Side-chain swaps in an antibody Fv against UPF0235 protein N825_01235

The starting design is an antibody Fv that sits across strands and loops of UPF0235 protein N825_01235, from Rhodospirillales. Every structure and outcome here is a computed view of the interface, with nothing measured in a lab.

Target: MTPFKPAAGGITVAIRLTPKASRNAVGGIAAGLDAAGQPQAALKVMVTAVPEAGRANEALVKLLAKEWKVAKSSITLVAGATDRNKVLHVAGDTADLMARLNSPAPSPPIQNDPSGRSES

Starting design: VH: QITLKESGPTLVKPTQTLTLTCTFSGFSVSTDGVLASWIRQPPGKALEWLASIFHDDKKFNNPSLKSRLTVTKDTSKNQVVLTMTNMDPVDTATYYCARALFGENATDAFDIWGQGTLVTVSS VL: DIQMTQSPSSLSTSVGDRVTITCRASQDIGELLAWYQQKPGKAPKLLIYAADKLESGVASRFSGSGSGTDFTFTISSLQPEDVATYFCQQYVKFNFTFGQGTKLEIK

Predicted starting complex, target first:
């Protein structure tokens, strides 16, 4: 089950956002339900930004644009502006985006860093 | 009931700038996930997509026409506006506005269209 | 740009017949294809989205299938009100493109 779906002009991504987290991070995939009560995988994302409308959403877009190496202008919040469960649209070639983003996250580079990411 | 209605001039001279307005009724142009689009159809020919604008003002233009096209949104009037410069007789067409809706249980396709407005470009 | 080619360009058949219209994309579009019906002097109406999903309120005699580059639209039993032009449209990426249309008439 994947949070990434083909959509017009790109893809959509189901997000579970945790604001006021200790750090900005992209987590693993969580099980959940959509608004109709059907199973829906979501990508867990943490941001340090406060949960004020707009601030956490801006931090989410900034983090994912950097993580996915896409322009911030290609990412649109299409559902859940005031809800921790959100849907983003990412504009671009659907096949390329699905292939790049609907893959296991790359492992962090090996280095002398004891703090490495702990979840996927 | 959700409706879209195009308005603007029906006759334009070559080289003039066309401005068309699409008025949304029954839902807001600022609704999360709404994509408003302009699409034209020359008489007897295929539909041609012109431009789109998301609820948050992100814009996309047909690359073959992009220097001629501006799409904007006026949320206070619940309207989307197309401006197309340097009109030519080959631009004679019926101009439609249409919407797509993204999000849960949405089709992502153009599920609501205006009635269209015929714009004739003639000397 | 992704070119969409429909076949046939026109079709004349009888009430009750099965109608099949095809659409070919110039490159792989997955399942991001819509079918529209357009009656003379009217705006297009969405019938099928995501290649095979029926739009709400659309009669069940309409169906779609296919993926990749080859798509089929079917009317299982033609009705008099189905006289129209039918268009496919890819929406995999911006510069959305439409097929040239198939004009359907009743004998």

Numbering is sequential along each chain, and antibody residues are marked VH or VL. VH CDR-H2 lies along the target strand I75 to V78 and reaches target H89 and A91. VH CDR-H3 and VL CDR-L1 and CDR-L3 gather around the target stretch P6 to G9, with VL also touching target T94. Each round alters the parent, meaning the best design so far.

1. Would you expect VH F54→S to improve, impair or maintain binding? It is predicted to impair it. In the parent, this CDR-H2 ring rests against target T76 and H89, spanning two strands. The serine variant has no reliable pose, so its contacts are unknown, but so small and polar a side chain probably cannot cover the same surface. The parent stays.

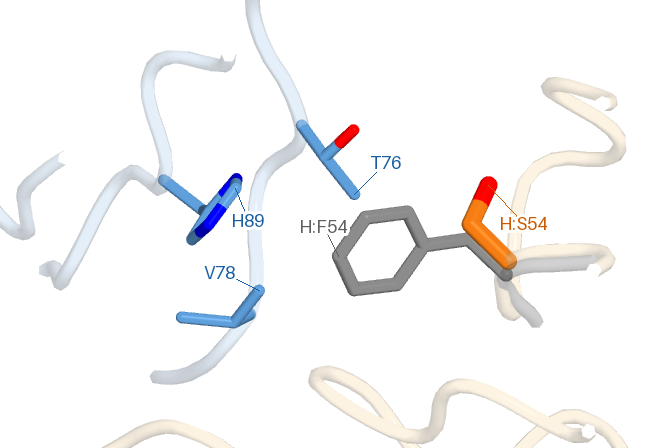
VH F54→S, laid onto the parent's pose near target T76, V78 and H89, with the old side chain gray, the new one orange and target residues blue. Dashes in these pictures mark polar contacts in a single prediction; the text follows the consensus of the predictions, so the two can differ.

2. Is predicted binding increased, decreased or unchanged by VL L32→V? It is decreased. The CDR-L1 leucine nestles against target P6, A7 and T94, whereas the variant cannot be placed with confidence. Valine is also hydrophobic, but it is shorter and branches closer to the backbone, which suggests that reach and shape matter here. Leucine is kept.

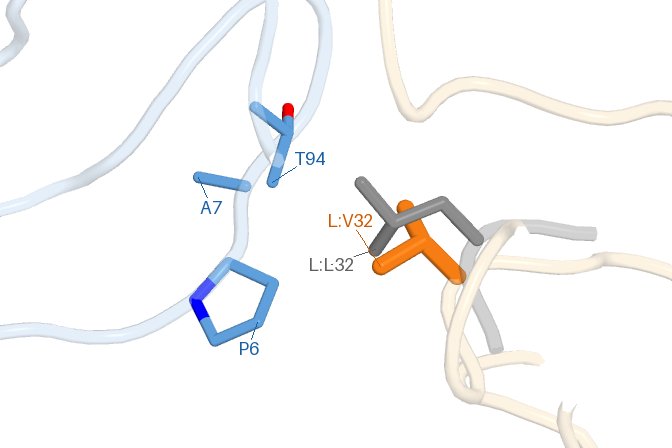
VL L32→V beside target P6, A7 and T94.

3. Is the VL K93→E variant an improvement over the parent? No, it is a predicted step backward. The CDR-L3 lysine only grazes target G9, G92 and D93, and the variant's pose is uncertain. Reversing the charge would put a carboxylate near target D93, so repulsion is a plausible cause, since charges can interact without tight packing. The swap is dropped.

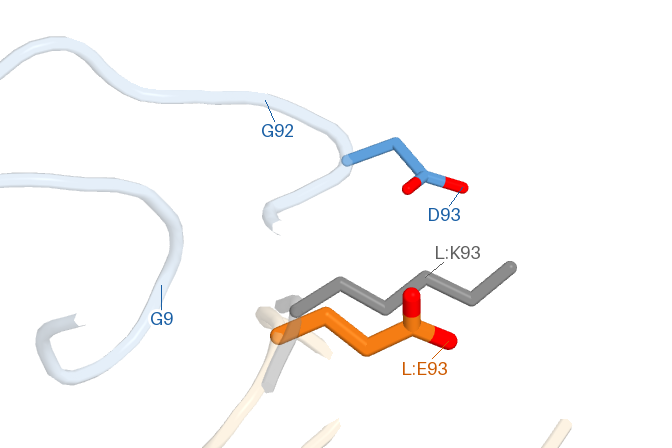
VL K93→E beside target G9, G92 and D93.

4. Is binding diminished in the VH H55→F variant? Yes, it is predicted to be. The CDR-H2 histidine hydrogen-bonds to the backbone of target L77 and leans on target V78. No dependable pose emerges with phenylalanine. Its ring has no nitrogen to make that bond, which may be part of the cost. Histidine remains.

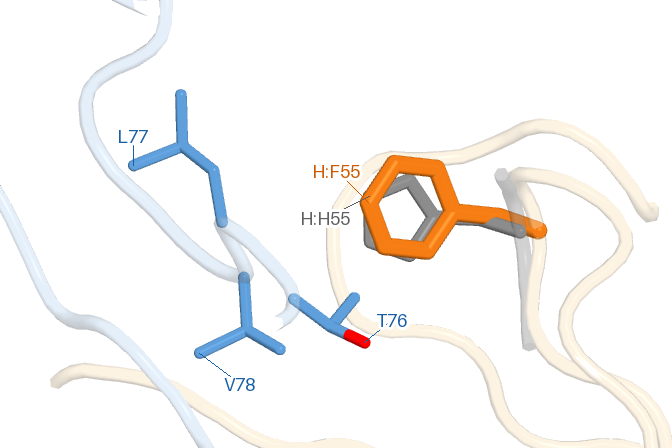
VH H55→F beside target T76, L77 and V78.

5. In which direction do VH D32→Y and VH F102→Y together push predicted binding? They push it downward. In the parent, VH D32 of CDR-H1 merely skims target V78 and A81, while VH F102 of CDR-H3 sits among target A7, A8, V78 and H89. The variant's placement is unresolved. A hydroxyl may be unwelcome in that largely nonpolar patch, or the new CDR-H1 ring may crowd the interface. The effects cannot be separated, and neither swap is kept.

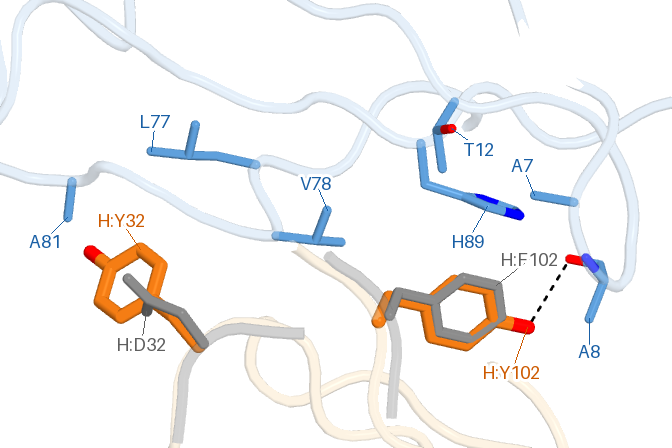
VH D32→Y and VH F102→Y with target residues including A7, A8, V78, A81 and H89.

6. Does binding survive VH F60→Y intact? Yes, and it is predicted to improve. This CDR-H2 ring lies against target A91 both before and after the swap, so the contacts do not explain the gain. Tyrosine preserves the aromatic surface, and its hydroxyl might suit a partly exposed position. The variant becomes the parent.

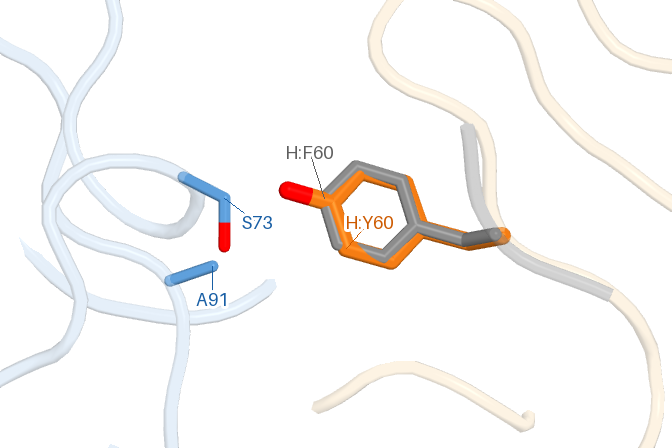
VH F60→Y beside target S73 and A91.

7. Is VH F102→W likely to improve, impair or maintain binding? The prediction is a severe impairment. Phenylalanine contacts target A8, V78 and H89 in the current parent, and the tryptophan variant finds no trustworthy pose. The larger double ring probably overfills the space where the target's loop and strands meet. Phenylalanine stays.

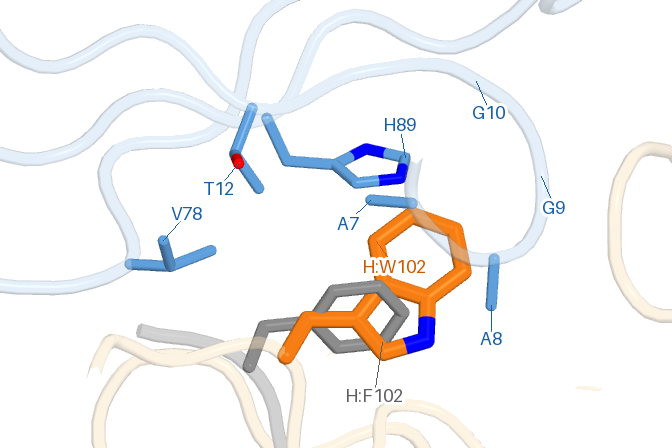
VH F102→W, laid onto the parent's pose, with target residues including A8, V78 and H89.

8. Would you class predicted binding after VL V92→G as increased, decreased or unchanged? It is increased. The CDR-L3 valine presses on target T94, with backbone hydrogen bonding to target G10 and T94. Glycine gives up the packing and the G10 bond but adds a backbone-to-backbone bond with target T94, while VL F96 picks up contact with target A8. Removing the side chain may let the loop settle more closely. The swap is carried forward with VH Y60.

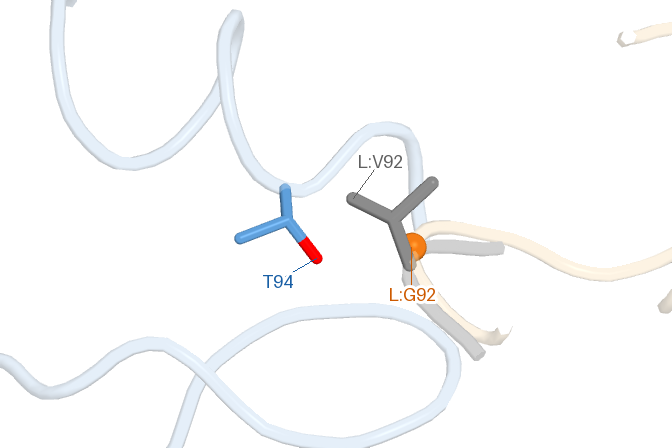
VL V92→G beside target T94.

9. Does combining VL L32→S with VL F96→L improve on the parent? No, it is predicted to be a long step backward. VL L32 covers target P6, A7 and T94, and VL F96 covers target A8 and G9. With both replaced, the Fv cannot be positioned reliably. Both swaps remove nonpolar surface from around the same target stretch, a likely cause, though their shares are unknown. Both are discarded.

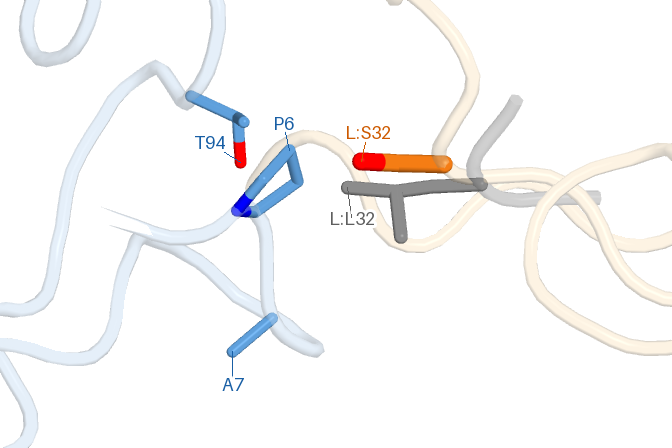
VL L32→S beside target P6, A7 and T94.

10. Does VH D108→G diminish binding? Yes, predicted binding falls sharply. This CDR-H3 aspartate fits against target A7 and A8 and hydrogen-bonds to the A8 backbone. The variant yields no credible pose. Glycine removes a short polar side chain that seems well matched to this spot, and it may also loosen the loop. Aspartate is retained.

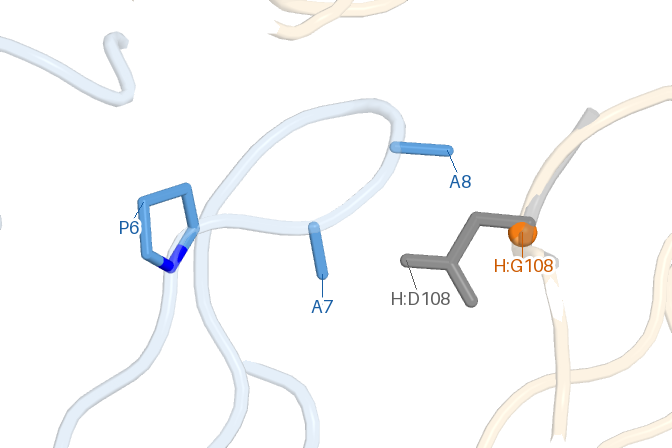
VH D108→G beside target P6, A7 and A8.

11. Which way does VH K58→P move predicted binding? It moves it down. The CDR-H2 lysine lies along target S73, I75 and T76 and hydrogen-bonds to the I75 backbone. Proline only brushes target S73 and T76, and the bond is gone. Its compact ring lacks lysine's reach and cannot donate a hydrogen bond, which probably accounts for the loss. The parent stands.

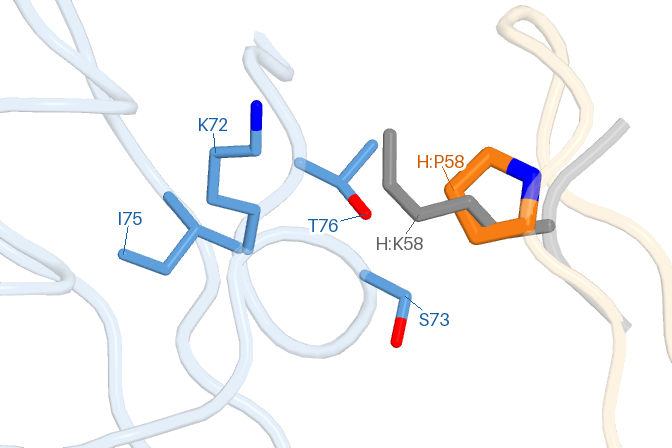
VH K58→P beside target K72, S73, I75 and T76.

12. Does binding come through VH D108→F intact? No, it is predicted to weaken greatly. Aspartate's packing against target A7 and A8 and its bond to the A8 backbone give way to a glancing touch on A8, and the Fv shifts on the target. Since glycine also fares badly, the position appears to need a compact hydrogen-bonding group, for which hydrophobic bulk is no substitute. The swap is set aside.

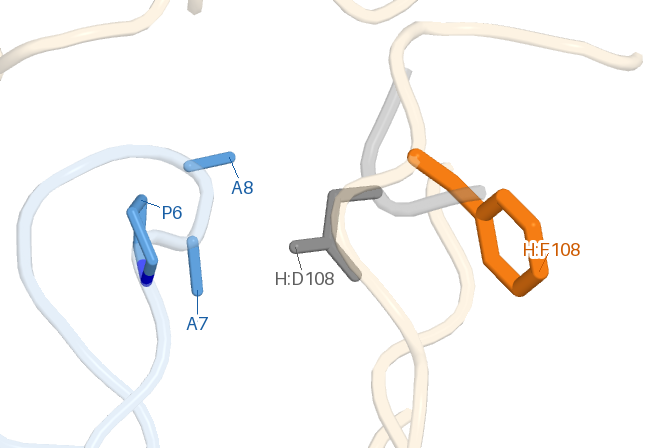
VH D108→F beside target P6, A7 and A8.

13. Would you expect VH N105→S with VH A106→K to improve, impair or maintain binding? The pair is predicted to improve it. In CDR-H3, VH position 105 makes only faint contact with target D34 and A36 as either asparagine or serine, and VH position 106 has no consistent target partner before or after. The contacts leave the gain unexplained, and neither swap can be credited alone. Both pass into the new parent.

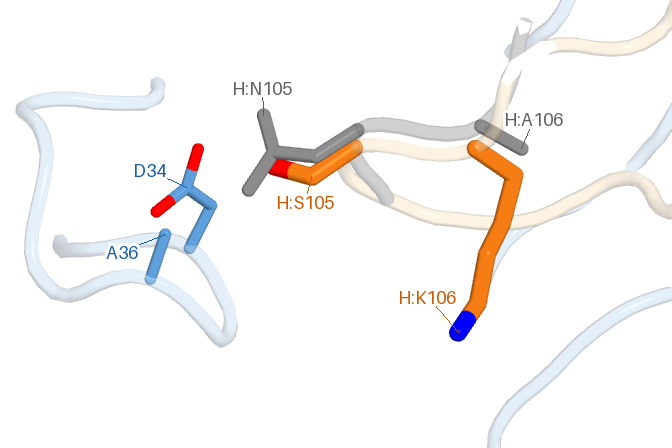
VH N105→S and VH A106→K with target D34 and A36.

14. Do VH F54→Q and VH E104→N together leave predicted binding increased, decreased or unchanged? It is greatly decreased. In the parent, VH F54 rests on target T76 and H89, while VH E104 of CDR-H3 meets target D34 and V87 and hydrogen-bonds to the target A35 backbone. The variant's pose is too uncertain to read. Losing the ring plausibly hurts, as in round 1, but the shorter side chain at VH 104 may contribute too. Neither swap is adopted.

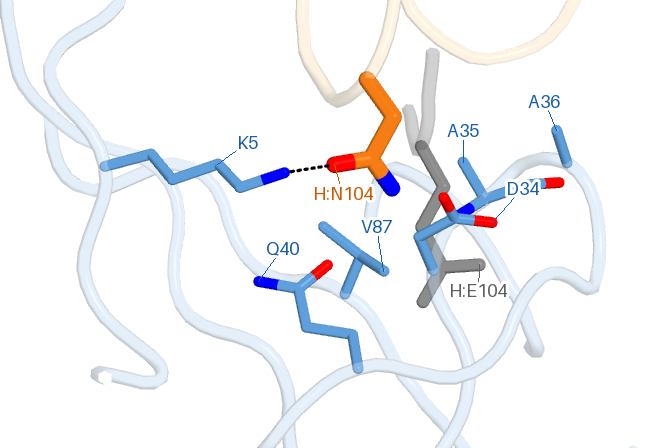
VH E104→N with target residues including D34, A35 and V87.

15. Is the variant with VL L32→I and VL G92→R an improvement over the parent? No, it is a predicted setback. Isoleucine keeps leucine's contacts with target P6 and T94 but misses A7. Arginine trades glycine's backbone-to-backbone bond with target T94 for similar bonds with target G9 and G10. It also forms a salt bridge with target D93, presses on T94 and retains some hydrogen bonding there. Meanwhile, VL Q27 loses its hydrogen bond to target D93, VL K93 loses its salt bridge to that residue, and VL F96 comes off target A8. Arginine may be displacing useful partners, though either swap could be responsible. Both are dropped.

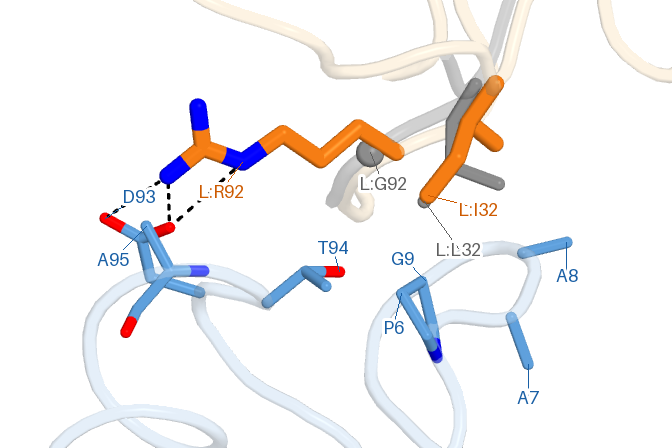
VL L32→I and VL G92→R with target residues including P6, A7, G9, D93 and T94.

16. Is binding diminished by VH H55→W? Yes, the predicted loss is large. Tryptophan keeps the hydrogen bond to the target L77 backbone but loses histidine's contact with target V78, while VH K58 gains contact with target T76. That bond alone is evidently not enough. Together with round 4, this suggests that the site prefers a ring that is both small and polar. Histidine stays.

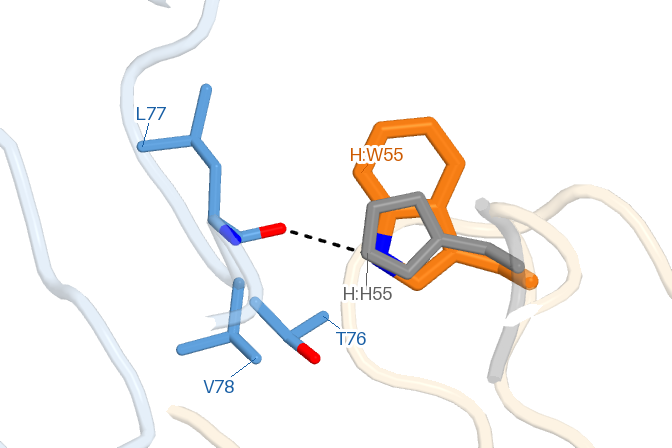
VH H55→W beside target T76, L77 and V78.

17. In which direction does VL Y91→A push predicted binding? It pushes it upward. Like tyrosine, alanine at this CDR-L3 position touches target A8 and bonds backbone to backbone with target G9, so neither contact needs the ring. Elsewhere, VL F94 gains contact with target A91, VH K58 stops packing against target I75, and VL K93 loses its salt bridge with target D93. Less bulk may let the Fv seat better, although these mixed changes do not settle the cause. The swap is kept.

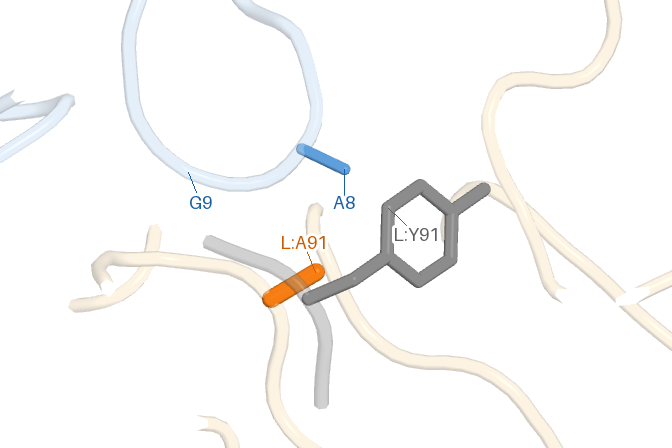
VL Y91→A beside target A8 and G9.

The best design overall is the round 17 variant, which carries VH F60→Y, VH N105→S, VH A106→K, VL Y91→A and VL V92→G. It is predicted to bind far better than the starting design, and its interface is modelled with confidence.

Final design: VH: QITLKESGPTLVKPTQTLTLTCTFSGFSVSTDGVLASWIRQPPGKALEWLASIFHDDKKYNNPSLKSRLTVTKDTSKNQVVLTMTNMDPVDTATYYCARALFGESKTDAFDIWGQGTLVTVSS VL: DIQMTQSPSSLSTSVGDRVTITCRASQDIGELLAWYQQKPGKAPKLLIYAADKLESGVASRFSGSGSGTDFTFTISSLQPEDVATYFCQQAGKFNFTFGQGTKLEIK

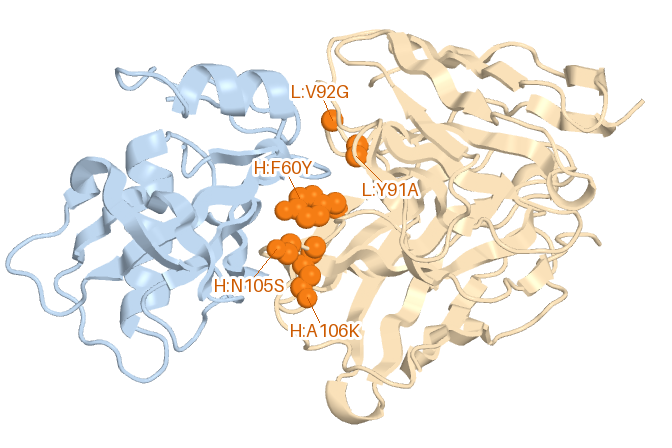
The whole final complex, with the target pale blue, the Fv pale orange and the side chains that differ from the start as orange spheres.

Along the target's strands, the predictions favor rings of well-matched size: phenylalanine at VH 54 against target T76 and H89, phenylalanine at VH 102 among target A8, V78 and H89, and tyrosine at VH 60 against target A91. They also favor polar residues that engage the target's backbone, with VH H55 at target L77, the long VH K58 at target I75 and the compact VH D108 at target A8.

Around target P6 to G9 and T94, they favor leucine at VL 32 and small residues at VL 91 and 92, where the backbone does the hydrogen bonding. Lysine is preferred to glutamate at VL 93, beside target D93. VL F96, VH E104 and the pairing of VH S105 with VH K106 belong to the favored design, but none is tested alone.

The predictions argue against removing the VH 54 ring, enlarging the rings at VH 55 or 102, shortening VL L32, placing an acid beside target D93, or trading the side chains that bond to the target's backbone for nonpolar ones.